Biochemist: A tryptophan sits in a loop of our target, bacterial UDP-glucose 4-epimerase, at the site a 73-residue minibinder is modelled to cover.

The target sequence is: MRIIFTGLTGFVGKNLRQHLISKSNKVIPLSLRSGDYQLDNTADAIIHLAGKAHDTKNSSDDNEYYRVNTDLTIALFDKFLQSDIKDFIFFSSVKAAADSVEGTLTEDSKANPQTAYGKSKLKAETYLLSKQLPSNKRLIIIRPCMIHGEGNKGNLNLLYQVVKYNVPWILAAYENRRSFISIDNLNYVVYEILNHPKIPSGIYNIADDKPMSTNGLISLIAESINKKPRLLKIPKFAISQMAKIGDKAHLPLNTERLQKLTESYVVSNQKIKQSLGIDTLPLTVEQGLTKTIKSFDK

The starting binder is: MTPEEIVELLARLLQRLLELQNSGRLGDPAVRQEIAEVTEAIAATLADLYGGAELFEEHWEFFMSVLGDDGDN

Structure prediction before any mutation:
Amino acid sequence: MRIIFTGLTGFVGKNLRQHLISKSNKVIPLSLRSGDYQLDNTADAIIHLAGKAHDTKNSSDDNEYYRVNTDLTIALFDKFLQSDIKDFIFFSSVKAAADSVEGTLTEDSKANPQTAYGKSKLKAETYLLSKQLPSNKRLIIIRPCMIHGEGNKGNLNLLYQVVKYNVPWILAAYENRRSFISIDNLNYVVYEILNHPKIPSGIYNIADDKPMSTNGLISLIAESINKKPRLLKIPKFAISQMAKIGDKAHLPLNTERLQKLTESYVVSNQKIKQSLGIDTLPLTVEQGLTKTIKSFDK
Amino acid sequence: MTPEEIVELLARLLQRLLELQNSGRLGDPAVRQEIAEVTEAIAATLADLYGGAELFEEHWEFFMSVLGDDGDN
Repeated sequence: MRIIFTGLTGFVGKNLRQHLISKSNKVIPLSLRSGDYQLDNTADAIIHLAGKAHDTKNSSDDNEYYRVNTDLTIALFDKFLQSDIKDFIFFSSVKAAADSVEGTLTEDSKANPQTAYGKSKLKAETYLLSKQLPSNKRLIIIRPCMIHGEGNKGNLNLLYQVVKYNVPWILAAYENRRSFISIDNLNYVVYEILNHPKIPSGIYNIADDKPMSTNGLISLIAESINKKPRLLKIPKFAISQMAKIGDKAHLPLNTERLQKLTESYVVSNQKIKQSLGIDTLPLTVEQGLTKTIKSFDK
Repeated sequence: MTPEEIVELLARLLQRLLELQNSGRLGDPAVRQEIAEVTEAIAATLADLYGGAELFEEHWEFFMSVLGDDGDN
């Protein structure tokens, strides 16, 4: 297949490009910097990865999220509708649906994002879904959870450093469940969508088959570097009282951080697995995370 | 200190703090002073666990960036 890509310079773009080329596909880079670009009508698909990443430091102008994630996406999609190209694959995020999750997040959950990042992605999704597609076109909206893999020096690498230096985890009495997606499983899913044209248009959450607990993640990192995890199971009541002290004394441990660090975020991948006719993704959550963690030694 | 010794110390300090808070004598300056001293001891014990107050803050920012939010997806 011939595939137009936006966002090839990012972690996902580099990995997905390499994966698709290894499967004898052609990748056609597209820059959205100029508003006067033209689409190559010989392409079979557009993979739209270009976007403004979520900045948790809150240093970015909110309007830039909407300009990049919403306006550029809408402009690209409008050109796609006038083209001969069959498939449009938009990379959104689970953050377009929810900042926090009670139970398990599905594609049927009502979207209610509170961040500019999530709102800008949802606004793009809403526009794309409002358009009537010709019968010969398909729209796939991918909502991945936290993506990890070799070459991603993001947040998981920071946790690796903390565990490597024996920094204690004092919240081990709290059980939680968080969903991840390995770049390997993400590449697999995108490749299968491209090669299964009968998978219908719609929104698809992408996650590994099982979530991982924070205790499990820290243990997995420690084991991968031949160290014992420093998990301190301080009773929940004691931690709760220390967090209340932290509110008054402005400590790093406070009630807001306790809630954030101990909450769960579980994403179902059942819709995409049912559409592909498979029971499991190629890698388990443990296999994918171990592969990523071992890459940090390089 | 061992992890078990740290947990025991924090438990004792929290038990004392709760006794003072529940005493019904918060109007007494001596009780208010002891509450402040126990609170400071709890904060100092946590800071020492992380190698000091600055490292306590820095390490907890790293935890928040990975485990508290989804990060840069």

Structural biologist: That is the target's Trp169, which faces the binder's third helix. Every structure and binding effect we discuss is predicted, and none is measured.

Biochemist: Assume the binder gets the mutation N73W. Is binding predicted to drop?

Structural biologist: Yes, it is predicted to drop. Asn73, at the end of the binder's tail, only brushes target His54, Ser93, Tyr117 and Ile147. The variant has no reliable placement, so I can only infer that tryptophan is too bulky there. The start remains our working design.

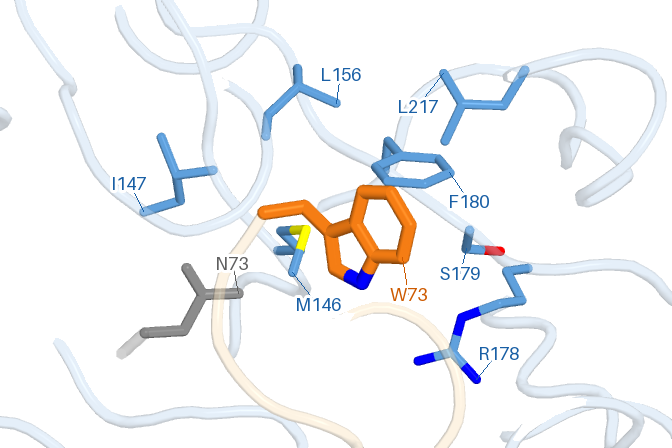
N73W overlaid on the earlier pose, with the old side chain gray, the new one orange and target residues, including Met146, Ile147 and Arg178, blue. Here and below, any dashes link polar atoms that lie close in one sampled model; the text follows the consensus of the predictions, so the two can differ.

Biochemist: Does the E57A variant hold on to the target more tightly?

Structural biologist: Seemingly not; its predicted grip loosens. Glu57, in the binder's third helix, rests against target Pro252 and forms a salt bridge with target Arg257. Alanine cannot pair charges, which may explain the loss, though its contacts are uncertain.

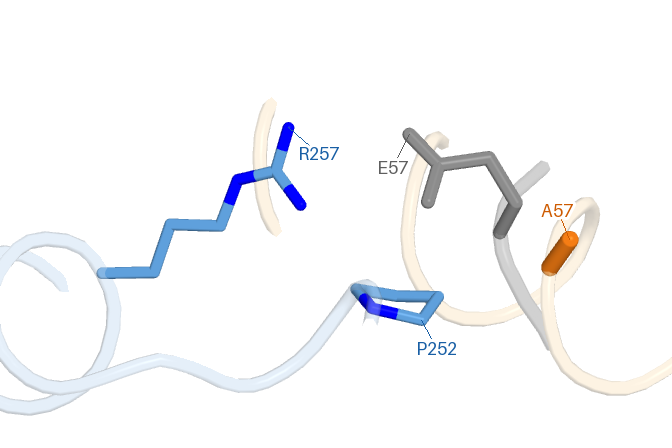
E57A with target Pro252 and Arg257.

Biochemist: Is binding preserved, improved or reduced following L17G?

Structural biologist: Greatly reduced, by prediction. Leu17, in the binder's first helix, lies against target Ile245. The variant's position is unclear, but glycine removes that hydrophobic side chain and tends to destabilize helices, so both effects may contribute.

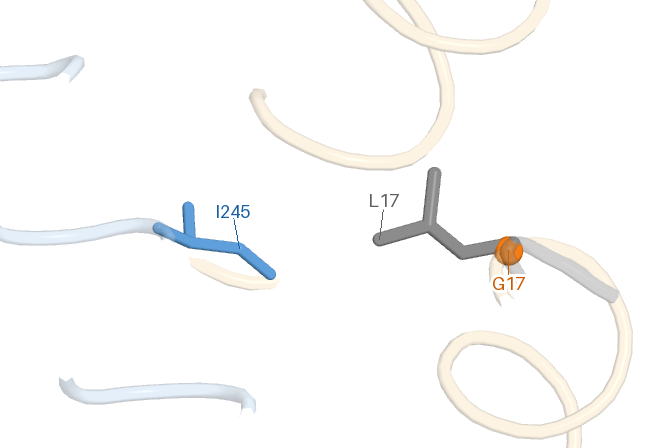
L17G overlaid on the earlier pose, beside target Ile245.

Biochemist: Does the L18N variant still hold on as well as the working design?

Structural biologist: No, it is expected to hold on less well. Leu18, on the same binder helix, meets the ring of target Phe237. Polar asparagine is probably a poorer partner for that ring and a poorer helix former, though no dependable structure shows it.

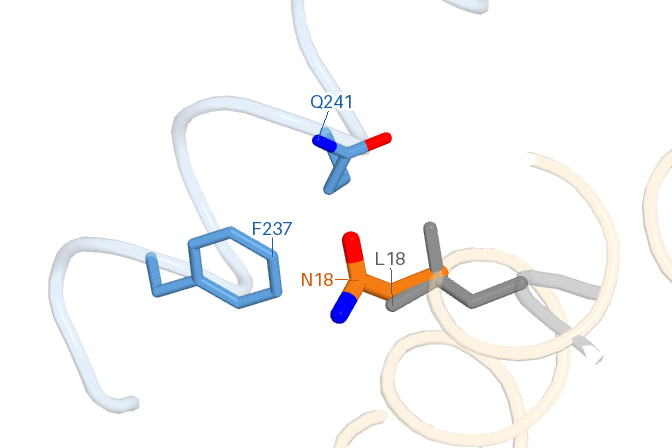
L18N with target Phe237 and Gln241.

Biochemist: What's the binding verdict on D70G?

Structural biologist: Favorable: stronger predicted binding. Asp70, in the binder's tail, forms a salt bridge with target Lys95, whereas glycine hardly reaches that lysine. These contacts don't explain the gain; perhaps a more flexible tail settles better. D70G enters the working design.

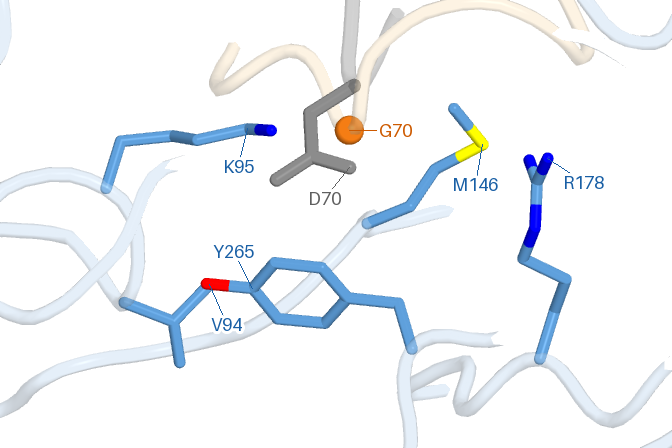
D70G with target Val94, Lys95 and Arg178.

Biochemist: Predict the effect of F63V on complex formation.

Structural biologist: It is predicted to be strongly disfavored. Phe63, in the binder's third helix, nestles among target Val162, Val167, Trp169 and Leu261. I can't place the variant with confidence, but valine is probably too short to span that hydrophobic patch.

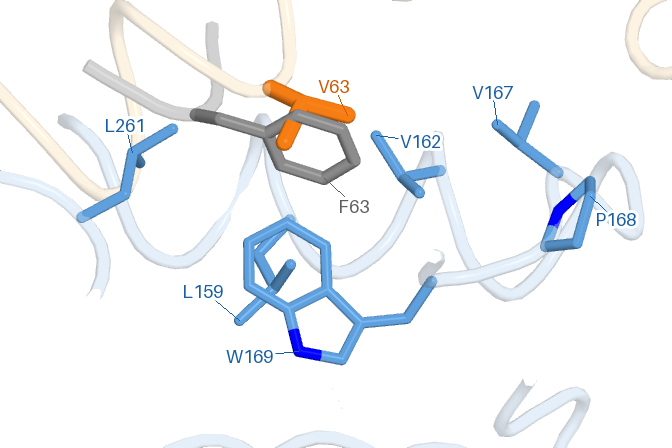
F63V with target Val162, Val167, Trp169 and Leu261.

Biochemist: Suppose we introduce V7R. Is binding expected to fall?

Structural biologist: Yes, it is expected to fall sharply. Val7, in the binder's first helix, touches target Ile234. Arginine's contacts are unresolved, but a long, charged side chain presumably suits this nonpolar spot badly.

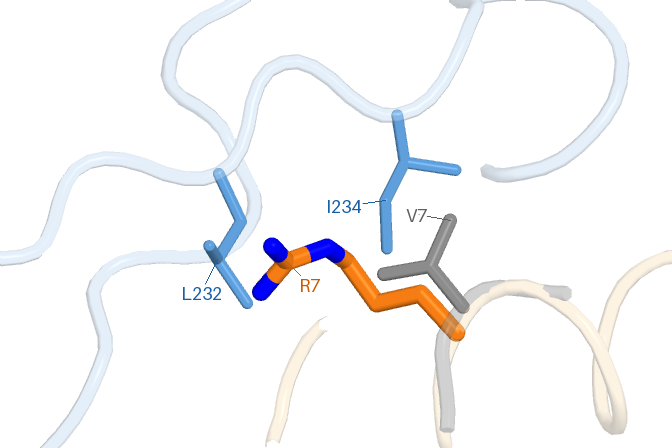
V7R overlaid on the earlier pose, beside target Leu232 and Ile234.

Biochemist: Does W60I give a tighter hold?

Structural biologist: Apparently not; the computed hold weakens. From the binder's third helix, Trp60 spreads across target Ile170, Leu171, Pro252, Leu253 and Leu261. Isoleucine is also hydrophobic but probably cannot cover as much surface. Where it would sit is uncertain.

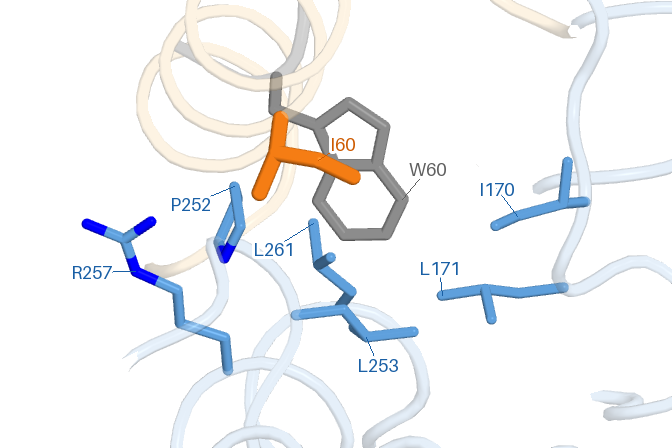
W60I with target Ile170, Leu171, Pro252, Leu253 and Leu261.

Biochemist: Does L67F preserve, improve or reduce binding?

Structural biologist: It reduces predicted binding severely. Leu67, late in the binder's third helix, fits against target Leu159, Trp169 and Thr214, while its backbone hydrogen-bonds to target Arg178. No trustworthy arrangement emerges for phenylalanine. My inference is that its larger, rigid ring crowds the space.

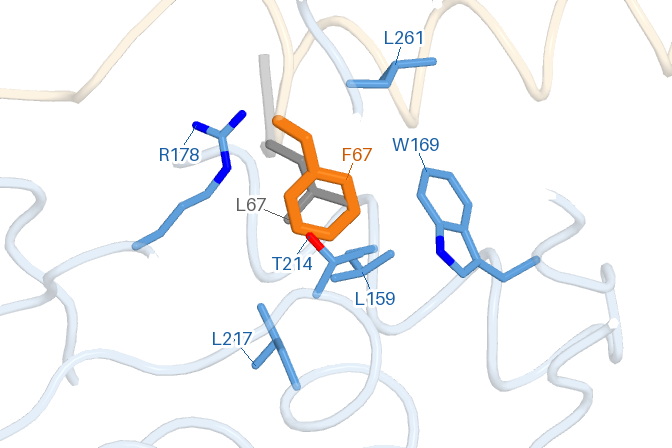
L67F with target Leu159, Trp169, Arg178 and Thr214.

Biochemist: With Y50W, does the binder hold on as well as before?

Structural biologist: No, it is predicted to hold on far less well. Tyr50, in the binder's second helix, leans on target Val167 and Pro168 and hydrogen-bonds to that proline's backbone. Tryptophan is bulkier and lacks the hydroxyl, so it may spoil both fit and bond, although its position is in doubt. The working design still carries only D70G.

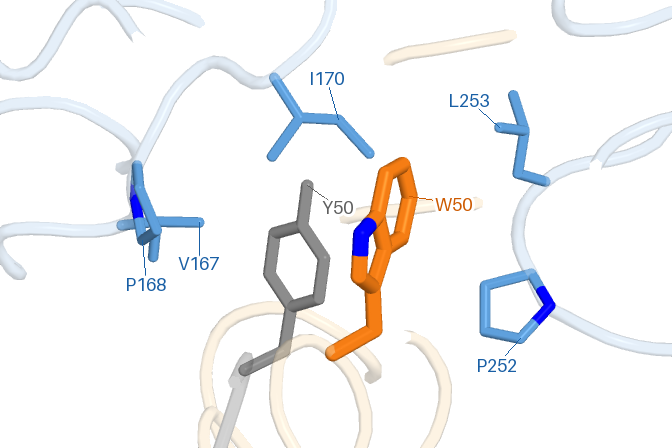
Y50W with target Val167, Pro168 and Ile170.

Biochemist: What's the verdict on F62I?

Structural biologist: Very favorable: much stronger predicted binding. In the binder's third helix, Phe62 and its replacement both contact target Leu158 and Val162. Elsewhere, binder Ile42 loses contact with target Met242. Nothing there accounts for so large a gain, though the smaller, branched side chain may fit its aliphatic neighbors more comfortably. F62I is carried forward.

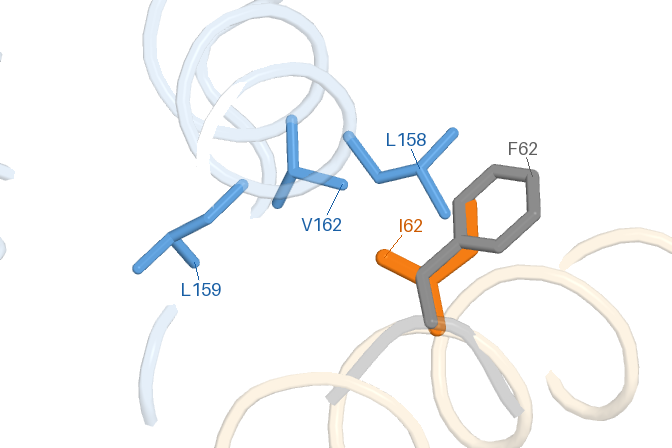
F62I with target Leu158, Leu159 and Val162.

Biochemist: How should P3D affect complex formation?

Structural biologist: Complex formation is predicted to be favored. In the working design, Pro3, early in the first helix, simply rests against target Arg230. Aspartate forms a salt bridge with that arginine and touches target Leu232, so the charge pairing plausibly helps.

Other contacts shift too: binder Ala11 gains target Pro235, while binder Leu18 and Ala43 part from target Phe237 and Leu251, respectively. P3D joins the working design.

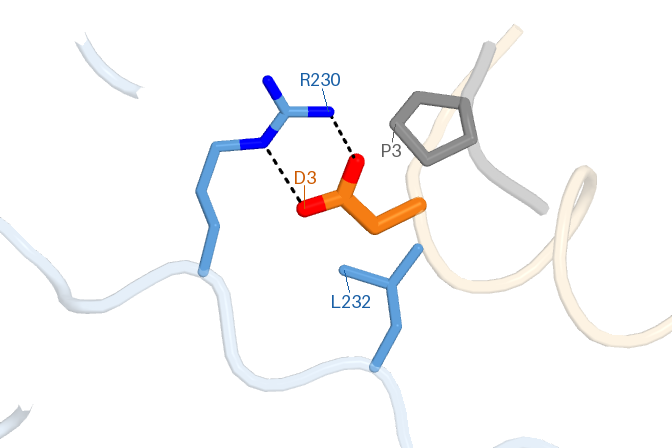
P3D with target Arg230 and Leu232.

Biochemist: Assume Q15A is introduced. Is binding predicted to drop?

Structural biologist: No, it is predicted to stay about level. Gln15, in the binder's first helix, lies against target Phe237, while alanine makes no lasting contact. Binder Leu18 and Ala43 regain their partners, but binder Ala11 and Thr39 lose target Pro235 and Ile245, respectively. These exchanges may cancel out. The working design keeps Gln15.

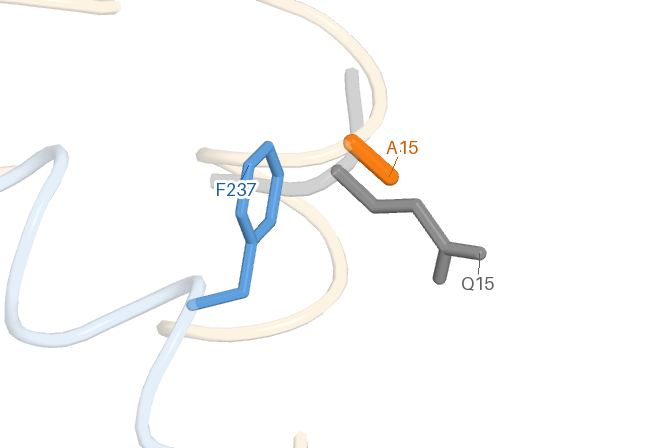
Q15A with target Phe237.

Biochemist: Does the L14S variant grip the target more tightly?

Structural biologist: Seemingly yes, according to the prediction. Leu14, in the binder's first helix, contacts target Ala238, Gln241 and Met242. Serine keeps the alanine and glutamine but loses the methionine, which doesn't itself explain an improvement. A small polar side chain may relieve crowding or better suit the glutamine. L14S is kept.

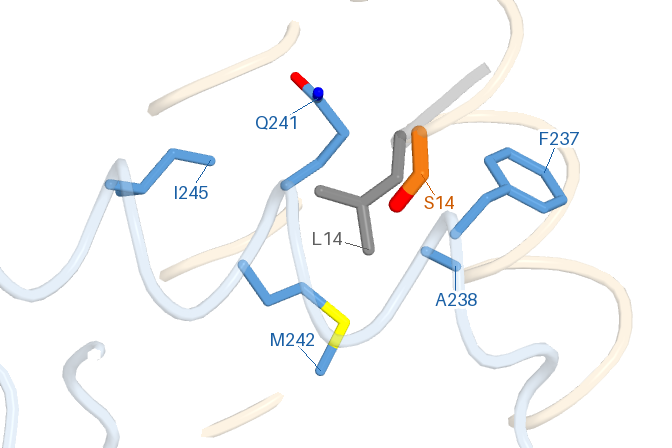
L14S with target Ala238, Gln241 and Met242.

Biochemist: Which design ranks highest across the trials?

Structural biologist: The one combining P3D, L14S, F62I and D70G, which is predicted to bind far better than the start.

Its sequence is: MTDEEIVELLARLSQRLLELQNSGRLGDPAVRQEIAEVTEAIAATLADLYGGAELFEEHWEIFMSVLGDGGDN

Its interface is modelled with confidence. In the binder's tail, Asp69 now forms the salt bridge with target Lys95, and the Gly70 backbone hydrogen-bonds to the same lysine. Binder Asn73 hydrogen-bonds to target Ser93 and Tyr117 and to the backbone of target Pro144 and Cys145.

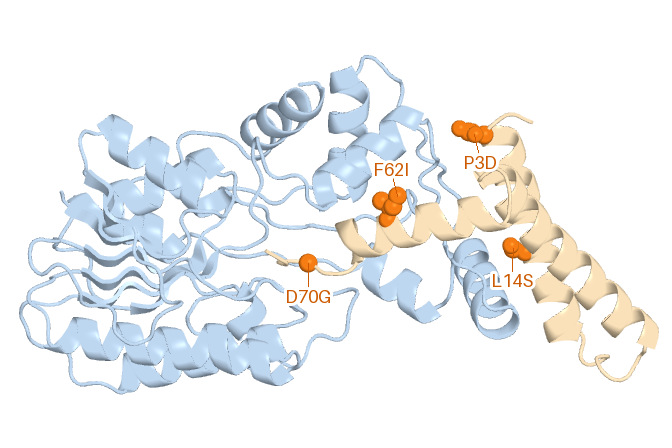
The whole final complex, with the target pale blue, the binder pale orange and side chains that differ from the start as orange spheres.

Biochemist: So what does this target want from a binder?

Structural biologist: The predictions favor hydrophobic side chains of the right size on the binder's third helix: large aromatics at 60 and 63, isoleucine at 62 and leucine at 67, covering the surface around target Trp169. They also favor binder Tyr50, with its hydrogen bond to the target backbone, and nonpolar Val7, Leu17 and probably Leu18 along the first helix.

Around that core, they favor acidic residues at binder positions 3 and 57, near target Arg230 and Arg257, along with a small serine at 14, glycine at 70 and polar asparagine at 73. Position 15 seems to tolerate alanine.

They argue against shrinking the binder's aromatics at 60 and 63, placing arginine at 7 or glycine at 17, and adding bulk at 50, 67 or 73.